# Mutating a nanobody against an Arm DNA-binding domain

The target is an Arm DNA-binding domain-containing protein from Flavobacteriaceae.

Target sequence: MTSNAKIVLRKKPNKNGLYPLAIRISKNRHSNYHYIGHYIELEYWDEKNIRVRKSHPNAANLNNLLVKKLSEANKMLMDLQAEKTRFIIKSY

Starting nanobody, numbered sequentially along the chain: EVQLQASGGGFVQPGGSLRLSCAASGATSNTYRMGWFRQAPGKEREFVSAIRVSGGTKHYYADSVKGRFTISRDNSKNTVYLQMNSLRAEDTATYYCAWIDKNNSYGYYDYWGQGTQVTVSS

Backbone model:
Amino acid sequence: MTSNAKIVLRKKPNKNGLYPLAIRISKNRHSNYHYIGHYIELEYWDEKNIRVRKSHPNAANLNNLLVKKLSEANKMLMDLQAEKTRFIIKSY
Amino acid sequence: EVQLQASGGGFVQPGGSLRLSCAASGATSNTYRMGWFRQAPGKEREFVSAIRVSGGTKHYYADSVKGRFTISRDNSKNTVYLQMNSLRAEDTATYYCAWIDKNNSYGYYDYWGQGTQVTVSS
Repeated sequence: MTSNAKIVLRKKPNKNGLYPLAIRISKNRHSNYHYIGHYIELEYWDEKNIRVRKSHPNAANLNNLLVKKLSEANKMLMDLQAEKTRFIIKSY
Repeated sequence: EVQLQASGGGFVQPGGSLRLSCAASGATSNTYRMGWFRQAPGKEREFVSAIRVSGGTKHYYADSVKGRFTISRDNSKNTVYLQMNSLRAEDTATYYCAWIDKNNSYGYYDYWGQGTQVTVSS
């Protein structure tokens, strides 16, 4: 599989000094970002464990949302791969 | 409903100091973020500094003010302060304070105070 999805915090803050949470979808060495509409302070991002730190007041809800969005992205990538395989077979 | 009163602006020479205050009333949460923003004529509003209270206290600064400005709070008065040292002409602006409730993660501030003018000029 040449595509993957990953939870990220984007490095550029908005004009209020807050950083957007997103799902990065990488395909064929190109990345696109799906923004989930939620923002945190940089210090609440756990880069090692790829999650919002428990010290954030909304950590549980944000991490649950991020897991849900990642699962949706992975499902979409799996469906596209299966569809691509069927198309190749039919073209013979 | 949170109401915010900003004060402490004035005229000061370059290199001088000012202390801004933002008093909050109607706040019911002990978990929040308060921020300072500024806007000069003809420019967009920009982030200056913020304090996050959530079990402990965390402080945030724009790069342009790090080392010169200090944000702090007084729990007994529900008031946040911005100590501004080594002021420069480019710090001239209307300064606003703003409030985020703990449950808002949409990247904007829910409540805004009236501005207080800071003018740094020879």

All structures and binding changes here are computed predictions, not laboratory measurements.

## 1. S105A and Y106K

The starting nanobody is our template until a candidate improves on it. Its CDR3 Ser105 hydrogen-bonds to the target's His38, pairs backbone to backbone with Tyr39 and touches Leu62, while Tyr106 rests against His38. With S105A and Y106K, the binder is predicted to end up binding much worse. No reliable placement emerges, and losing both a hydroxyl and an aromatic ring beside His38 may be why.

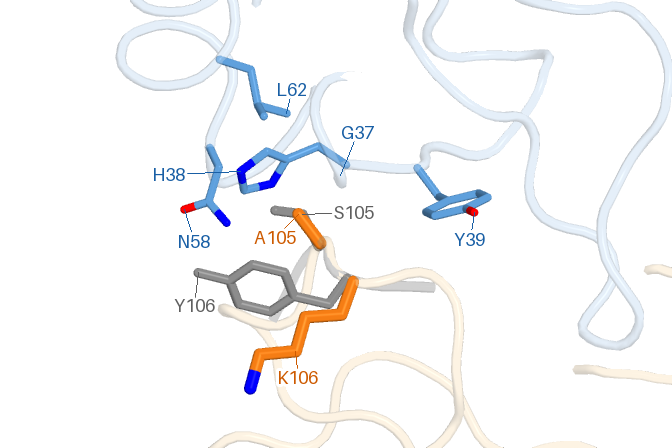
S105A and Y106K near target His38, Tyr39 and Leu62, with old side chains gray, new ones orange and target residues blue. Here and below, any dashes link polar atoms that lie close in one sampled model; the text counts only contacts that most of the models share.

## 2. S54K and Y106H

Ser54, in CDR2, hydrogen-bonds to the backbone of target Ser55 and touches Pro57; Tyr106 lies against target His38. If the binder takes on S54K and Y106H, its engagement will likely be impaired. The pose becomes uncertain. Lysine may be too long to replace serine's short-range bond, and histidine offers less ring surface than tyrosine.

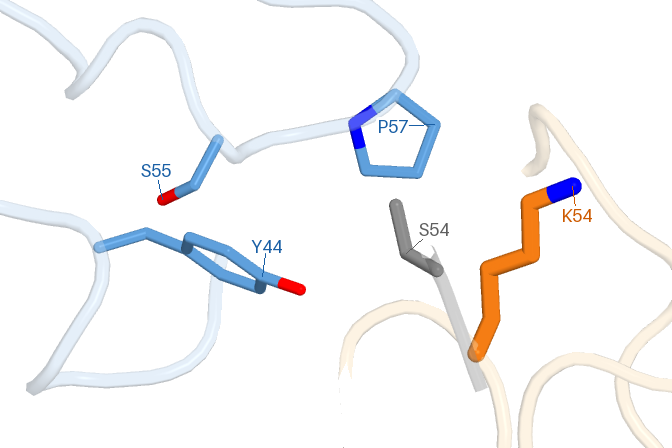
S54K beside target Tyr44, Ser55 and Pro57.

## 3. R52L and S105Y

CDR2 Arg52 forms a salt bridge with target Glu41 and leans on Tyr44, while Ser105 holds the target strand at His38 and Tyr39. I'd call R52L with S105Y a heavy loser for predicted binding. The complex is poorly defined, but leucine cannot form a salt bridge, and tyrosine plausibly crowds the strand.

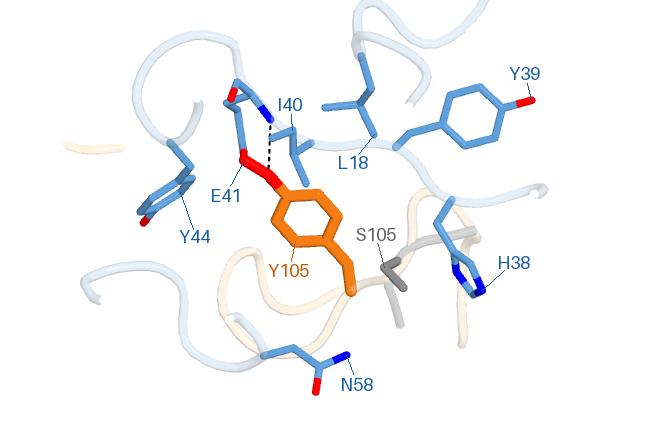
S105Y among target residues including His38, Tyr39 and Asn58.

## 4. S54W and G107L

Ser54 contacts target Ser55 and Pro57, and the backbone of CDR3 Gly107 hydrogen-bonds to target Asn14 and Asn16. As for S54W with G107L, modelled binding ends up far worse, with no dependable pose. Both add bulk, and I suspect the close backbone approach at Gly107 leaves little room for a side chain.

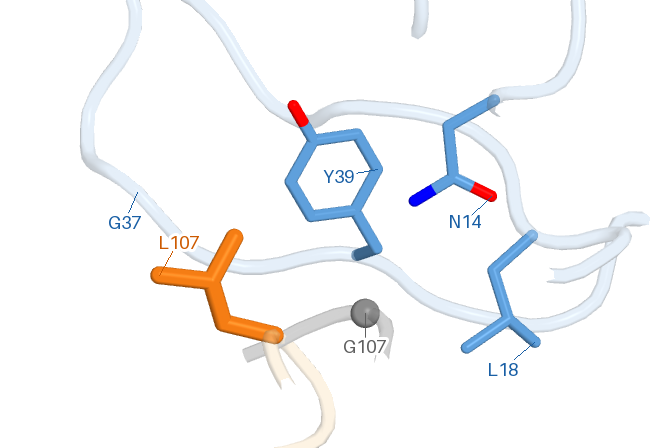
G107L near target Asn14, Leu18, Gly37 and Tyr39.

## 5. Y32H and Y108D

Tyr32, in CDR1, has no persistent target contact, and CDR3 Tyr108 only grazes target Asn16. If the binder takes on Y32H and Y108D, its engagement will likely be enhanced, and this candidate becomes the template.

His32 hydrogen-bonds to target Glu41 and nestles against Glu41, Tyr44 and Pro57, while Asp108 hydrogen-bonds to Asn16. The binder's Arg52 moves its salt bridge from Glu41 to Glu43 and gains a hydrogen bond to Tyr44; its Thr31 and Ser54 lose their packing against Pro57. Smaller polar side chains seem to suit these polar partners, though I cannot divide the credit between them.

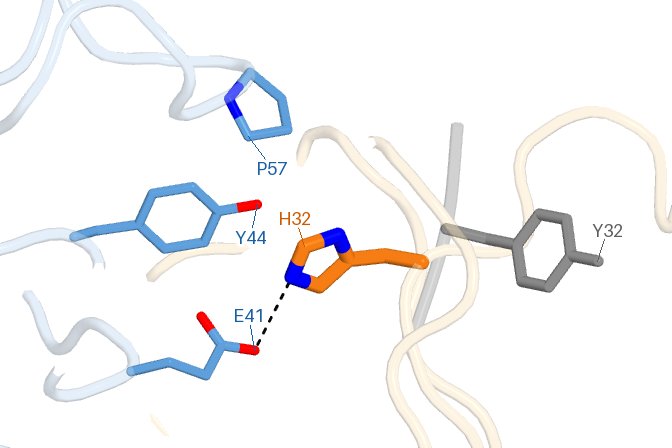
Y32H beside target Glu41, Tyr44 and Pro57.

## 6. K102R and S105R

In this template, CDR3 Lys102 lies against target Pro57 and hydrogen-bonds through its backbone to Asn58. Ser105 still holds target His38 and Tyr39. I'd call K102R with S105R a severe loser for predicted binding. No convincing pose remains. K102R preserves the charge, so I suspect the large arginine at 105 more, though the pair cannot be separated.

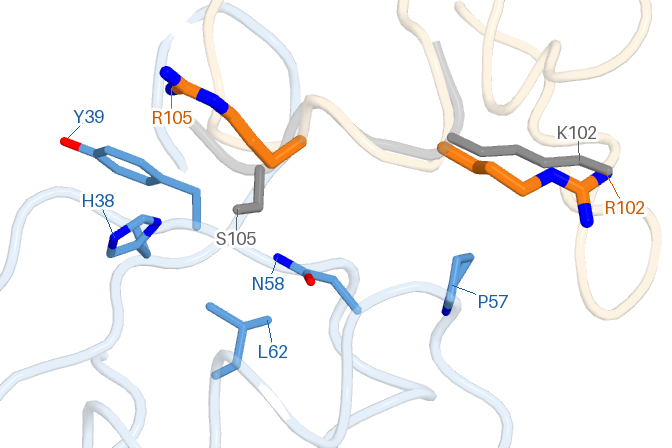
S105R and K102R near target His38, Tyr39, Pro57 and Asn58.

## 7. R52K and S54Y

Arg52 now engages target Glu43 and Tyr44, while Ser54 only brushes Tyr44 and Pro57. With R52K and S54Y, the binder is expected to bind much worse, and its placement is unresolved. Lysine keeps the charge but lacks the broad guanidinium group that can serve both partners. Tyrosine might also be too large at 54.

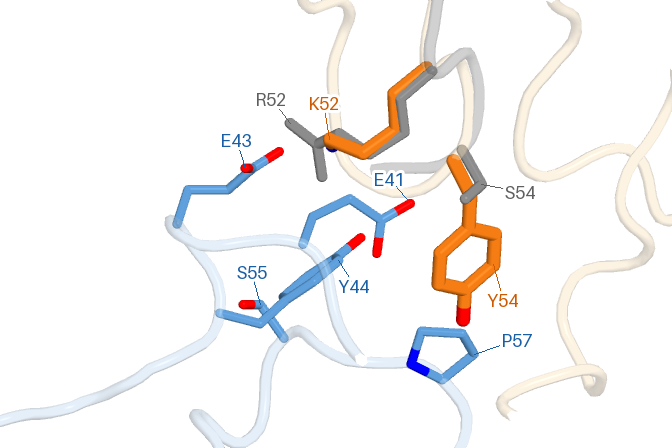
R52K and S54Y near target Glu41, Glu43, Tyr44 and Pro57.

## 8. R33I and I100L

CDR1 Arg33 forms a salt bridge with target Glu41 and contacts Leu18, which CDR3 Ile100 scarcely reaches. If the binder takes on R33I and I100L, its engagement will likely be badly impaired. There is no trustworthy pose to inspect, but removing the charge partner of Glu41 looks costlier than exchanging isoleucine for its isomer.

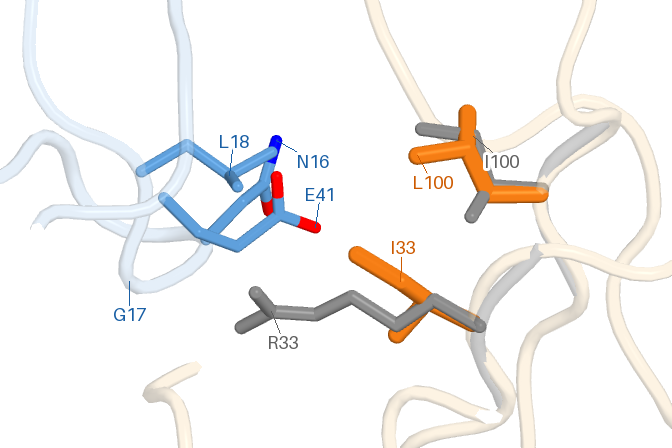
R33I and I100L overlaid on the template's pose, near target Asn16, Leu18 and Glu41.

## 9. K58L and S105I

The binder's Lys58, in CDR2, lies against target Glu43, and Ser105 bonds to target His38 and Tyr39. I'd call K58L with S105I a big loser for modelled binding. The binder finds no clear position. Leucine removes a positive charge beside an acid, and isoleucine replaces a hydroxyl with branched hydrocarbon; either could hurt.

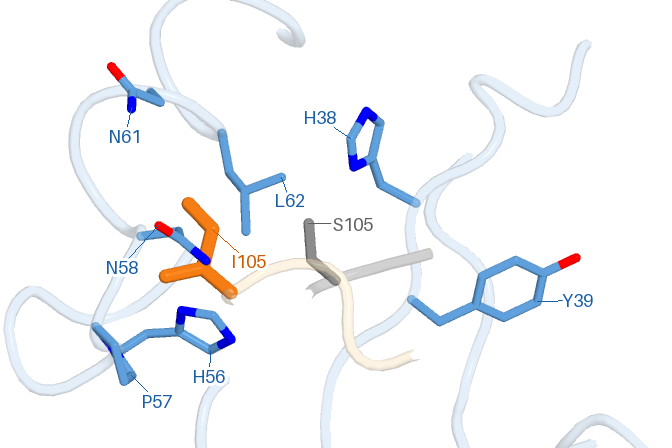
S105I overlaid on the template's pose, near target His38, Tyr39 and Leu62.

## 10. N103W and Y106F

CDR3 Asn103 makes only glancing contact with target Asn58, and Tyr106 rests on target His38. As for N103W with Y106F, predicted binding ends up worse, and the pose is doubtful. Phenylalanine retains the ring, so the old contacts do not explain this. The missing hydroxyl or tryptophan's bulk could be responsible.

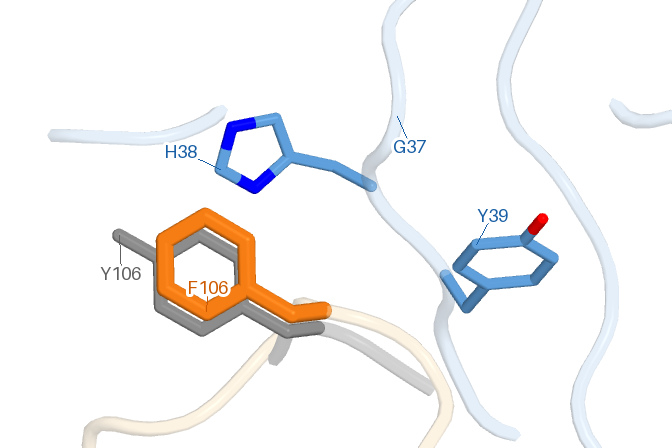
Y106F beside target Gly37, His38 and Tyr39.

## 11. S105Y and D108Y

Ser105 sits against the target's His38–Tyr39 strand, and Asp108 hydrogen-bonds to target Asn16. If the binder takes on S105Y and D108Y, its engagement will likely be greatly impaired. No stable pose is predicted. The starting design accommodated Tyr108, which points toward Tyr105, also present in candidate 3, as the larger problem.

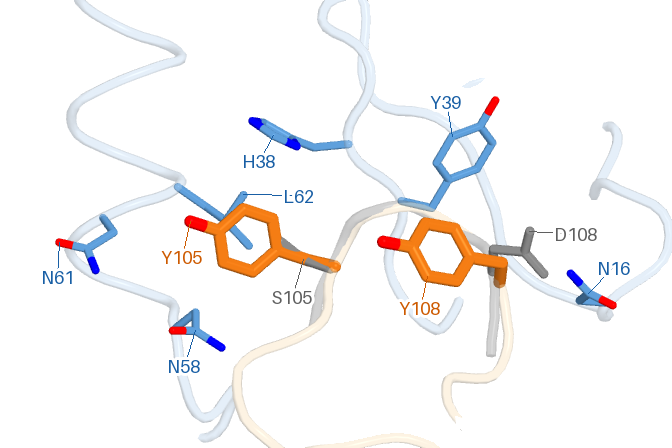
S105Y and D108Y near target Asn16, His38, Tyr39 and Leu62.

## 12. K102L and G107I

Both original residues bond through their backbones, Lys102 to target Asn58 and Gly107 to target Asn14 and Asn16. I'd call K102L with G107I a major loser for computed binding. The arrangement is uncertain. Backbone bonds can survive mutation only if the loop keeps its shape, and replacing flexible glycine with branched isoleucine may prevent that.

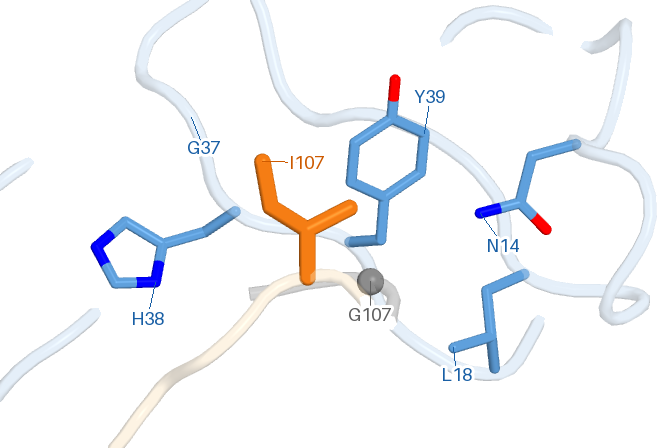
G107I near target Asn14, Leu18, His38 and Tyr39.

## 13. K102Y and S105I

Lys102 contacts target Pro57 and Asn58, while Ser105 meets target His38, Tyr39 and Leu62. With K102Y and S105I, the binder is predicted to bind far worse and cannot be placed reliably. Isoleucine might seem a good match for Leu62, but as in candidate 9, it may cost more at the strand than it gains.

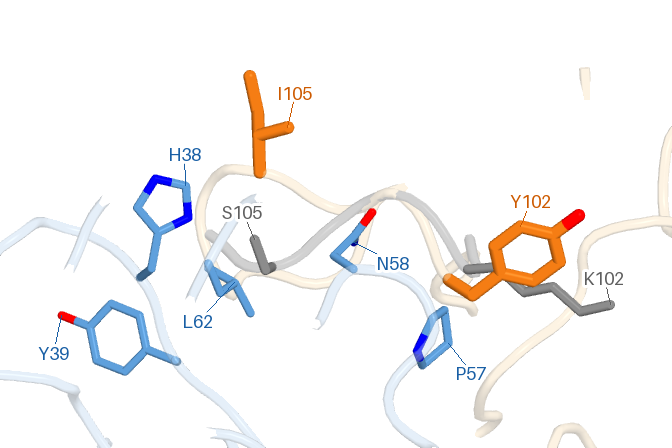
S105I and K102Y overlaid on the template's pose, near target His38, Tyr39, Pro57 and Leu62.

## 14. S105Q and D108N

Ser105 and Asp108 hydrogen-bond to target His38 and Asn16, respectively. If the binder takes on S105Q and D108N, its engagement will likely be sharply impaired. The pose is undetermined, although both replacements can form hydrogen bonds. Asparagine is about aspartate's size, whereas glutamine is much longer than serine, suggesting that polarity alone is insufficient at 105.

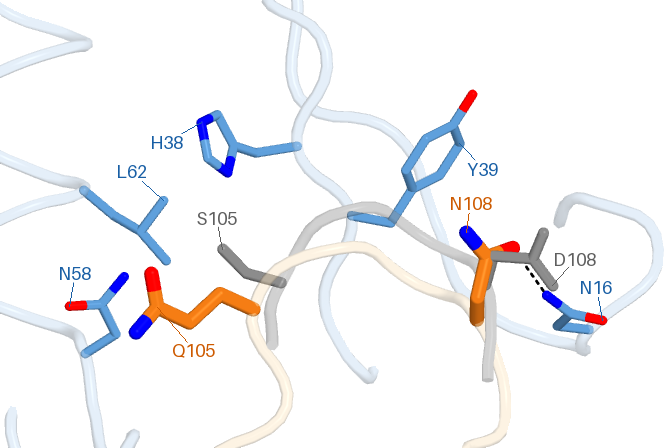
S105Q and D108N near target Asn16, His38 and Tyr39.

## 15. Y106H and Y109E

These CDR3 tyrosines lie against the target, Tyr106 at His38 and Tyr109 at Asn16. I'd call Y106H with Y109E a substantial loser for predicted binding. No credible pose results. Shrinking one ring and replacing the other with a carboxylate probably removes useful contact surface at both sites.

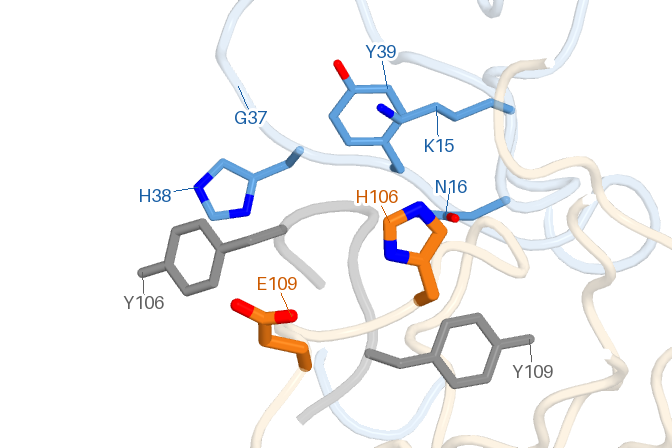
Y106H and Y109E overlaid on the template's pose, near target Lys15, Asn16 and His38.

## 16. N104R and D108G

CDR3 Asn104 just skims target Asn58, and Asp108 bonds to target Asn16. As for N104R with D108G, modelled binding ends up much worse, without a well-defined complex. The contacts give no firm explanation. Glycine could loosen the loop, or arginine could disturb the neighboring Ser105.

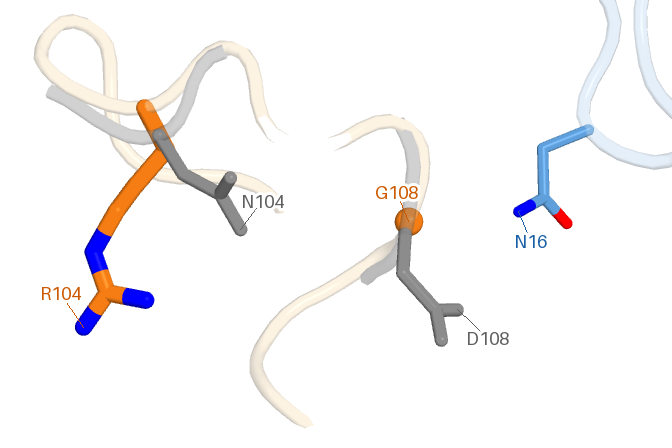
D108G and N104R, shown with target Asn16.

## 17. I100V and S105L

Ile100 is at the edge of contact with target Leu18, and Ser105 holds target His38 and Tyr39. If the binder takes on I100V and S105L, its engagement will likely be severely impaired. The pose is again unreliable. Valine shortens an already marginal reach, and leucine, like the other replacements at 105, gives up serine's compact hydroxyl-bearing side chain.

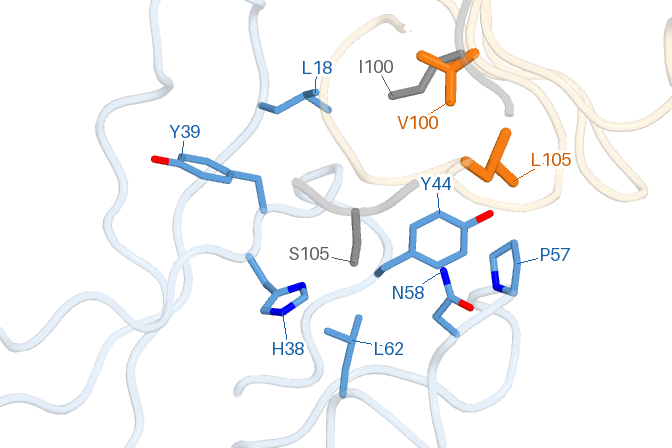
S105L and I100V overlaid on the template's pose, near target Leu18, His38, Tyr39 and Leu62.

## 18. I100M and D108Q

The template, unchanged since candidate 5, has Ile100 hardly reaching target Leu18 and Asp108 hydrogen-bonded to target Asn16. I'd call I100M with D108Q a big winner for predicted binding, and both mutations are kept.

Met100 now packs against Leu18, plausibly because its longer, flexible side chain spans a gap that isoleucine, leucine and valine cannot. Gln108 only brushes Asn16, so the Asp108 hydrogen bond is dispensable here. The binder's Arg33 gains a hydrogen bond to the Asn16 backbone, and its framework Arg45 no longer sits close to the like-charged target Lys15. Either mutation could contribute to these shifts.

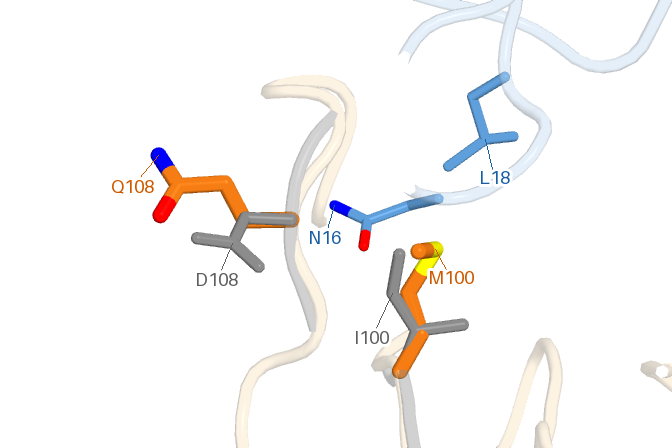
D108Q and I100M near target Asn16 and Leu18.

## What this target wants

Candidate 18 is the best design overall, carrying Y32H, I100M and Y108Q relative to the start. It is predicted to bind far better than the starting nanobody, with moderate confidence in the interface.

Final sequence: EVQLQASGGGFVQPGGSLRLSCAASGATSNTHRMGWFRQAPGKEREFVSAIRVSGGTKHYYADSVKGRFTISRDNSKNTVYLQMNSLRAEDTATYYCAWMDKNNSYGQYDYWGQGTQVTVSS

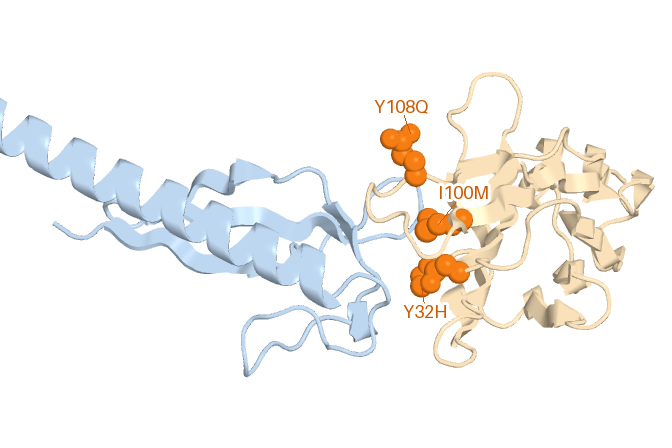
The final complex, with the target pale blue, the binder pale orange and side chains that differ from the start as orange spheres.

The predictions favor a CDR3 that fits closely against the target's His38–Tyr39 strand. That means serine at 105 for hydrogen bonding, tyrosine at 106 against His38, and glycine at 107 for the backbone approach to Asn14 and Asn16. Nearby, the binder's Lys102 backbone holds target Asn58.

Around target Glu41, Glu43 and Tyr44, they favor positive charges and hydrogen-bond donors. The binder's His32 and Arg33 meet Glu41, Arg52 bonds to Glu43 and Tyr44, and Lys58 and framework Tyr60 flank Glu43.

At the target's Lys15–Leu18 loop, they favor a long hydrophobic side chain, Met100, against Leu18, and the binder's aromatic Phe37 and Tyr109 against Asn16. Framework Glu44 supplies the opposite charge for target Lys15. Position 108 accommodates glutamine or aspartate and need not hydrogen-bond to the target.

The predictions argue against replacing the binder's Ser105 or Tyr106, adding bulk at 54 or 107, and removing either arginine facing the acidic patch. Every mutation came with a partner, so these preferences are inferences, best supported at Ser105, where varied replacements all accompany large predicted losses. Both modelled gains come instead from changing residues with little or no contact in the starting design.